Recognition of an anti-sigma factor antagonist by a nanobody

A surface where a strand lies beside a helix poses a mixed chemical problem. The strand offers backbone hydrogen bonds, which demand close alignment, while the helix presents charged side chains interspersed with hydrophobic ones. A binder must accommodate both at once. Here the target is an anti-sigma factor antagonist from Rhodospirillales, possibly a single domain of it, and the binder is a 122-residue nanobody. All structures and binding outcomes described here are computed predictions, not measurements.

Target sequence: MDFKTTNTGDATEVGMTGRLEFTDHDRLRDIVELLETPGMRRFIIEMSGLEFIDSAGLGMLLILQEEAETRNIKMIVRCPPGDVRRSIDLARLGEILTLEA

Starting nanobody sequence: QVQLQESGGGSVQAGGSLKLSCAASGRTDSIKSMGWFRQAPGQDREFVATIFRSGGTNYADSVKGRFTISRDNAKNTGYLQMNSLKPEDTAVYYCAAAERPVLGNLDLYLYWGQGTQVTVSS

Computed backbone of the complex, before any changes:
Amino acid sequence: MDFKTTNTGDATEVGMTGRLEFTDHDRLRDIVELLETPGMRRFIIEMSGLEFIDSAGLGMLLILQEEAETRNIKMIVRCPPGDVRRSIDLARLGEILTLEA
Amino acid sequence: QVQLQESGGGSVQAGGSLKLSCAASGRTDSIKSMGWFRQAPGQDREFVATIFRSGGTNYADSVKGRFTISRDNAKNTGYLQMNSLKPEDTAVYYCAAAERPVLGNLDLYLYWGQGTQVTVSS
């Protein structure tokens, strides 16, 4: 997985491309540490460029959600219809995550 | 503990390209972010781009699509490829580093280079 960040006011958007898998733990660590950014109130995970997610990747989204909640940051996951969205839906992560199309 | 040295600055005509380098020395294993800032005469220092040790990037809107940040972790060196240069890109460019992933907030960068001049003529 590769990622780029974009800042808009008090929001930070993380655009993900490629595959989100177990081997992305260093990237996850960097993304989690971004939640320490002063003044951040919204955190957007843009998954439109993501082609694949496995169970480790789904667990990484849950870690991000928990870390954002601890810091009173609203996390939003943008995921259009497709294989990645179906994986999220099958795991019922919409009950925990704030999903948008 | 960390020293940063910029190179690659110079003069170029509008539309031209330059590549800046930032060599890090000292305790370079602690560097999680390498960034570039710039300061034009009479203006505040402004964020240009940053790259994380993991490869994640962030760019200021004014340089998106024209500038590309990169790093070579083995050489502890960061790079800024500047294409389609405009006269408003004229500034002193500073390399900066932080011990955690940080965005464009200049107060979070702990280490700074001395700067390299970039001049873009019309």

Residues are numbered sequentially along each chain, not by an antibody scheme. In the starting complex, the nanobody's CDR2 loop meets the target strand at Phe3 and Thr5 and reaches the helix at Arg27, Asp30 and Leu34. Its CDR3 loop rests against Asp30, Glu33 and Leu34 of that helix. Each round modifies the running best, initially the starting design, and is judged against it.

In the first round, the binder carrying p.Gly56Asn shows a large predicted loss of affinity in comparison to the running best. Gly56, in CDR2, only grazes target Phe3, yet with asparagine there the complex has no reliable modelled arrangement. Glycine fits tight spaces and adopts backbone angles that other residues resist, and either property could matter here.

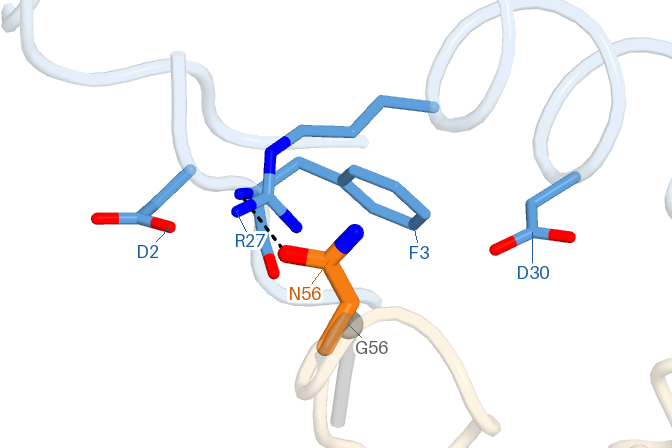
The p.Gly56Asn substitution near target Asp2, Phe3, Arg27 and Asp30, with the old side chain gray, the new one orange and target residues blue. Throughout, dashed lines are the polar contacts of just the one model drawn; the discussion ignores those that don't recur across predictions.

The variant combining p.Phe52Asp, p.Gly56Trp and p.Asn58His, all in CDR2, is predicted to underperform the running best by a wide margin. Phe52 normally packs against target Phe3 and Leu34, and Asn58 hydrogen-bonds to target Thr5. The variant finds no dependable placement. A charge in a hydrophobic patch and a bulky ring in place of glycine are both plausible causes, but their effects cannot be separated.

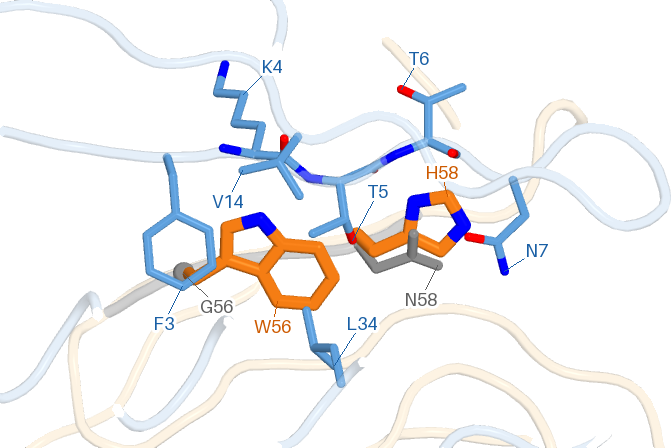
The p.Asn58His and p.Gly56Trp substitutions, overlaid on the earlier pose, with target Phe3 through Asn7, Val14 and Leu34.

Upon p.Gly56Ser, the complex is predicted to form far less readily. The light contact with target Phe3 gives way to an uncertain binding geometry. Serine adds very little bulk, which suggests that this position has almost no spare room or needs glycine's backbone freedom.

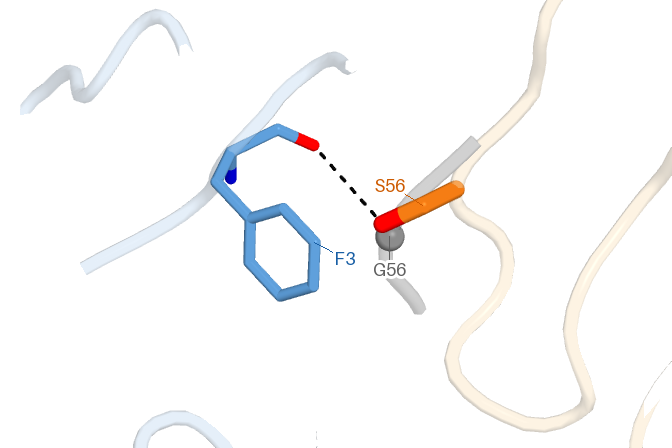
The p.Gly56Ser substitution beside target Phe3.

With p.Ser54Gly and p.Gly56Thr together, the binder shows a steep drop in predicted affinity. Ser54, in CDR2, lies against target Arg27 and hydrogen-bonds to Asp30 through both backbone and side chain. Glycine removes that hydroxyl, and no convincing complex emerges, although the replacement of Gly56 might suffice to explain this.

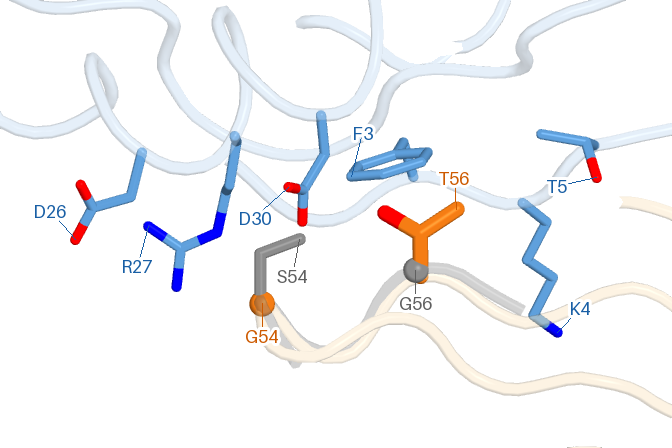
The p.Ser54Gly and p.Gly56Thr substitutions, overlaid on the earlier pose, with target Phe3, Lys4, Thr5, Asp26, Arg27 and Asp30.

The p.Phe52Gln variant's predicted binding falls far short of the running best. The original ring spans target Phe3 and Leu34, linking strand to helix, whereas the glutamine variant has no well-defined pose. A flexible, polar amide is probably a poor replacement for a broad hydrophobic face.

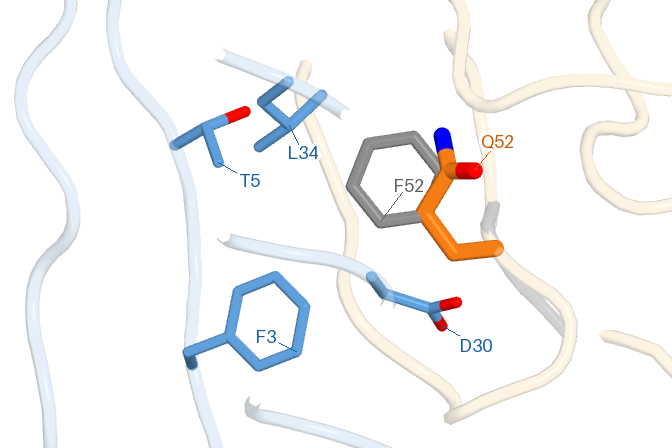
The p.Phe52Gln substitution, overlaid on the earlier pose, with target Phe3, Thr5, Asp30 and Leu34.

Upon p.Pro101Val, in CDR3, the modelled complex forms more readily. Proline packs against target Asp30 and Glu33. Valine keeps those contacts, reaches Leu34 and adds a hydrogen bond from its backbone to Glu33. Unlike proline, it has a backbone NH to donate, and its compact hydrophobic side chain appears to suit the helix surface. This variant becomes the running best.

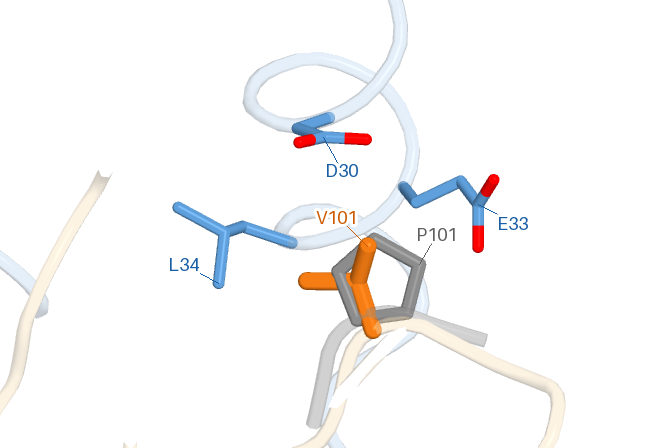
The p.Pro101Val substitution against target Asp30, Glu33 and Leu34.

The binder carrying p.Asn58His alone shows a predicted gain in affinity over the running best. Like asparagine, histidine hydrogen-bonds to both the backbone and the side chain of target Thr5, but its packing extends to Thr6 and Asn7. The ring seems to cover more strand while preserving the polar contacts. The substitution is carried forward, and its earlier setback probably arose from its companions.

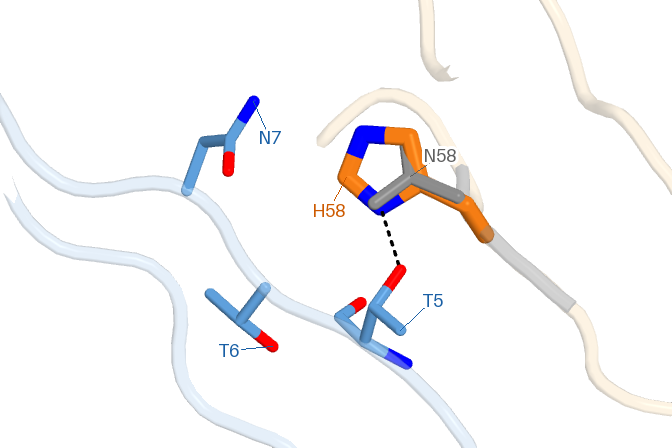
The p.Asn58His substitution along target Thr5, Thr6 and Asn7.

The variant with p.Gly56Pro, p.Thr57Ile and p.Arg100Phe is expected to bind far more weakly than the running best. Thr57, in CDR2, pairs its backbone with those of target Phe3 and Thr5, while Arg100, in CDR3, brushes Glu33 and Glu36. The variant cannot be placed with confidence. Proline may distort the loop just before the paired segment, but the other substitutions could also contribute.

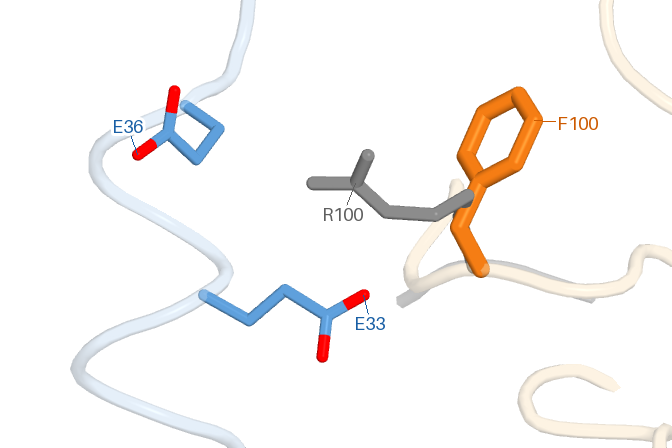
The p.Arg100Phe substitution, overlaid on the earlier pose, with target Glu33 and Glu36.

Upon p.Ser54Asp and p.Val101Asn, the complex is computed to form much less readily. Both original residues contact target Asp30, and the variant has no trustworthy pose. Aspartate would bring like charges together, while asparagine would put a polar group where valine meets target Leu34. Either could be responsible.

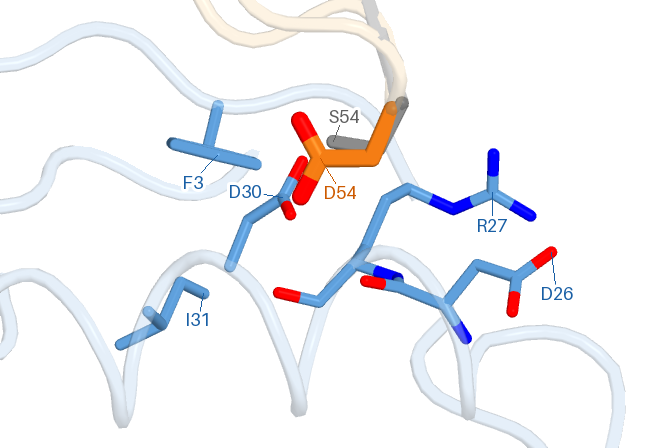
The p.Ser54Asp substitution, overlaid on the earlier pose, with target Phe3, Asp26, Arg27, Asp30 and Ile31.

The binder carrying p.Ser54Val, p.Thr57Arg and p.Arg100Lys shows a large predicted loss of affinity, and its orientation on the target is unresolved. Valine lacks the hydroxyl that serine offers target Asp30, arginine adds positive charge near target Lys4, and lysine alters a light contact with the acidic helix. The lost hydroxyl is a reasonable suspect, though this round does not isolate it.

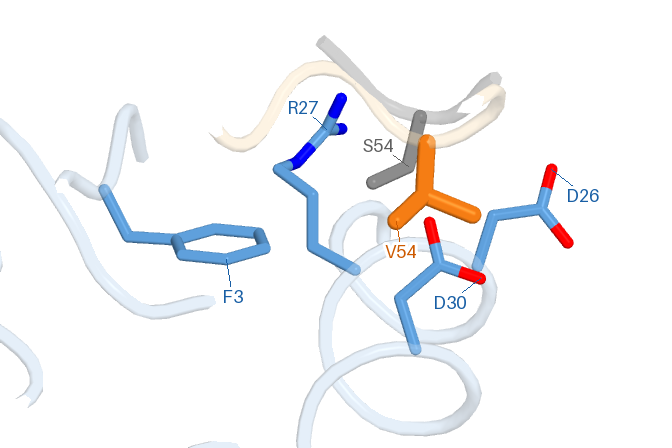
The p.Ser54Val substitution, overlaid on the earlier pose, with target Phe3, Asp26, Arg27 and Asp30.

The p.Val101Met variant's modelled binding greatly underperforms the running best. Methionine still lies against target Asp30, Glu33 and Leu34, but the backbone hydrogen bond to Glu33 disappears. Since proline also lacks that bond, its loss seems an incomplete explanation. The longer side chain may hold the loop away from its preferred position.

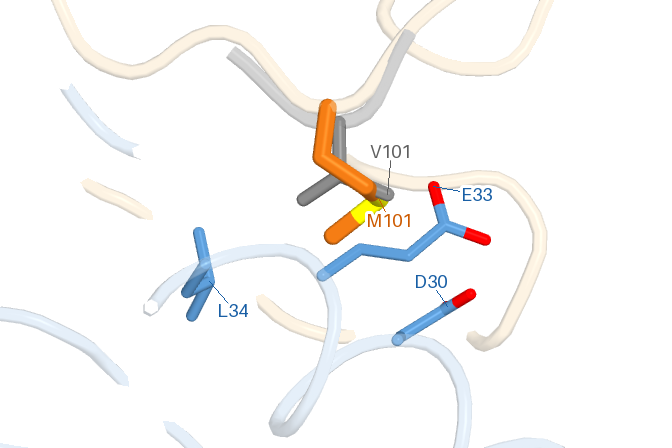
The p.Val101Met substitution against target Asp30, Glu33 and Leu34.

Upon p.Lys32Asn and p.Thr57Val, the complex is predicted to form more readily. In CDR1, Lys32 gives up a salt bridge with target Glu33, and Asn32 instead hydrogen-bonds to Asp30. Val57 retains the backbone pairing with target Phe3 and Thr5, loses a further hydrogen bond to Thr5 and gains packing against Lys4, plausibly along its hydrocarbon stem. Neither substitution can be credited separately, and both enter the running best.

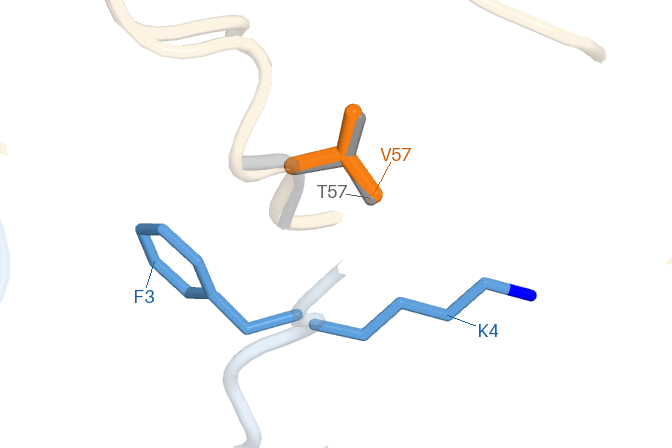
The p.Thr57Val substitution beside target Phe3 and Lys4.

The binder carrying p.Val101Pro, p.Leu106Arg and p.Leu108Met, all in CDR3, shows a gain in predicted affinity. The restored proline gives up the backbone hydrogen bond to target Glu33 but packs against Asp30, Glu33 and now Leu34. Position 106 makes no lasting target contact before or after, and Met108 gains only a glancing one with target Pro38. These contacts do not explain the improvement. All three substitutions are carried forward.

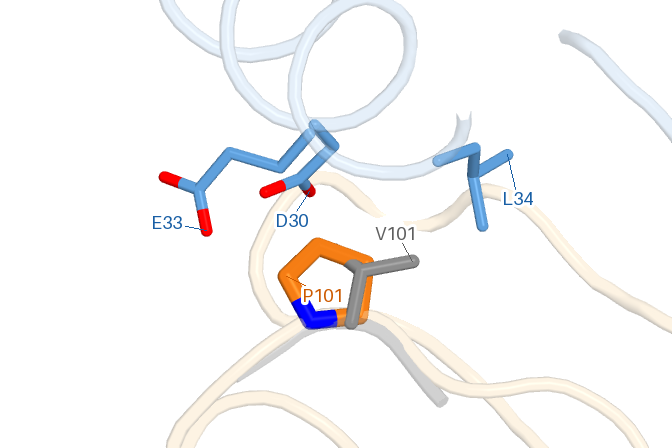
The p.Val101Pro substitution against target Asp30, Glu33 and Leu34.

The p.Pro101Ile variant's predicted binding lies far below that of the running best. Isoleucine touches the same helix residues and recovers the backbone hydrogen bond to target Glu33, but binder Phe52 loses its packing against target Leu34. Taken with the methionine result, this suggests that a side chain larger than valine disturbs the surrounding fit, at a cost the hydrogen bond cannot repay.

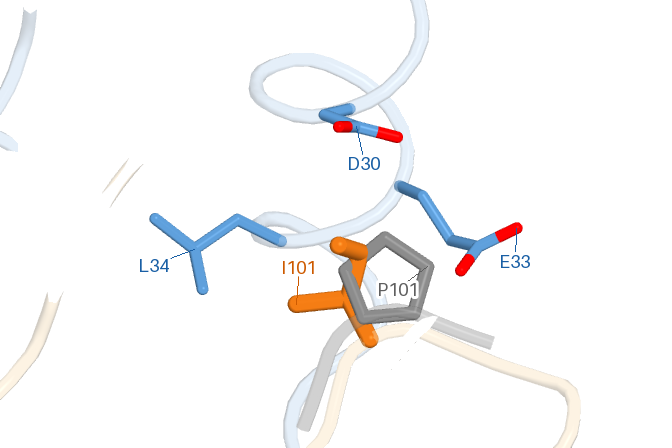
The p.Pro101Ile substitution against target Asp30, Glu33 and Leu34.

Upon p.Val57Gln, the modelled complex forms about as readily as before. Glutamine preserves both the backbone pairing with target Phe3 and Thr5 and the packing against Lys4. This position appears to work mainly through its backbone, leaving some latitude in the side chain. The running best keeps valine.

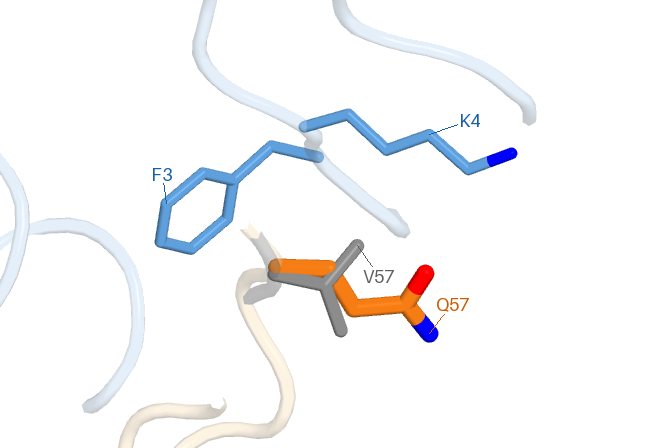
The p.Val57Gln substitution beside target Phe3 and Lys4.

With p.Gly56Val and p.His58Thr, the binder shows a sharp fall in expected affinity and no settled binding geometry. In the running best, His58 hydrogen-bonds to target Thr5 and packs against Thr5 and Thr6, contacts that the shorter threonine may struggle to make. Its effect is obscured, however, by the simultaneous loss of Gly56 beside target Phe3.

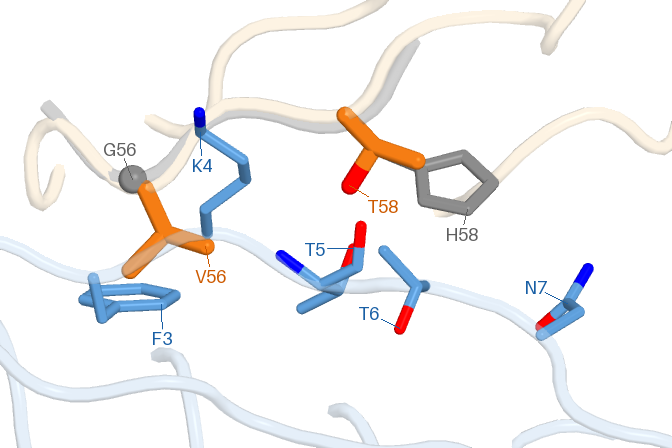
The p.His58Thr and p.Gly56Val substitutions, overlaid on the earlier pose, with target Phe3 through Asn7.

The p.Leu103Val variant is predicted to underperform the running best severely. Leu103, in CDR3, packs against target Leu34, and shortening it leaves no credible pose. Valine is also hydrophobic, so the likely shortcoming is one of reach or shape, since it branches closer to the backbone.

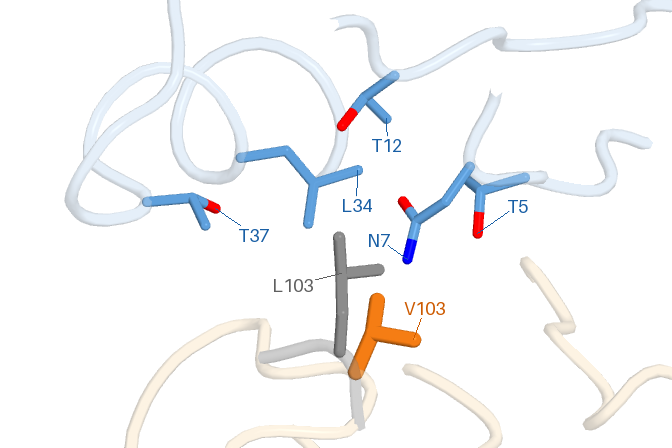
The p.Leu103Val substitution, overlaid on the earlier pose, with target Thr5, Asn7, Thr12, Leu34 and Thr37.

Upon p.Gly56Arg, the complex is predicted to form far less readily. A long, charged side chain replaces the slight touch on target Phe3, and the binder again lacks a reliable placement. That serine, asparagine and arginine each have this effect points to a need for glycine itself.

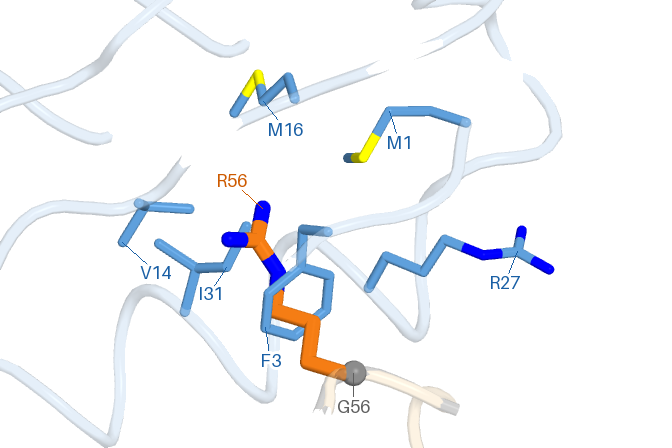
The p.Gly56Arg substitution, overlaid on the earlier pose, with target Met1, Phe3, Val14, Met16, Arg27 and Ile31.

The best design overall is the one from round 13. It differs from the start by p.Lys32Asn, p.Thr57Val, p.Asn58His, p.Leu106Arg and p.Leu108Met, with position 101 back at proline. Its predicted binding is far better than that of the starting design, and its interface is modelled with confidence. In this complex, binder Ser54 also packs against target Asp26, and Arg100 hydrogen-bonds to the backbone of target Glu33.

Final nanobody sequence: QVQLQESGGGSVQAGGSLKLSCAASGRTDSINSMGWFRQAPGQDREFVATIFRSGGVHYADSVKGRFTISRDNAKNTGYLQMNSLKPEDTAVYYCAAAERPVLGNRDMYLYWGQGTQVTVSS

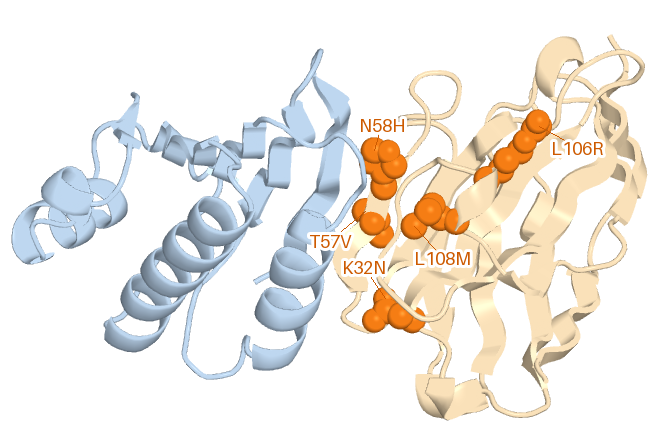
The whole final complex, with the target pale blue, the binder pale orange and side chains that differ from the start as orange spheres.

Along the target strand, the predictions favor a binder that pairs its backbone with Phe3 and Thr5 through position 57, where valine and glutamine serve comparably. They favor glycine immediately before it and histidine immediately after, the latter combining hydrogen bonds to Thr5 with wider packing. Around target Leu34, they favor closely fitted hydrophobic groups: an aromatic ring at binder position 52 that also meets Phe3, leucine at 103, and a compact proline or valine at 101. At target Asp30, the best design uses neutral hydrogen-bonding partners, Ser54 and Asn32, although neither is tested in isolation.

The predictions disfavor every replacement tried for Gly56, a polar residue in place of Phe52, a shorter one in place of Leu103, and methionine or isoleucine at 101. Despite the charges on its helix, this target appears to reward backbone alignment and accurate side-chain size above added bulk.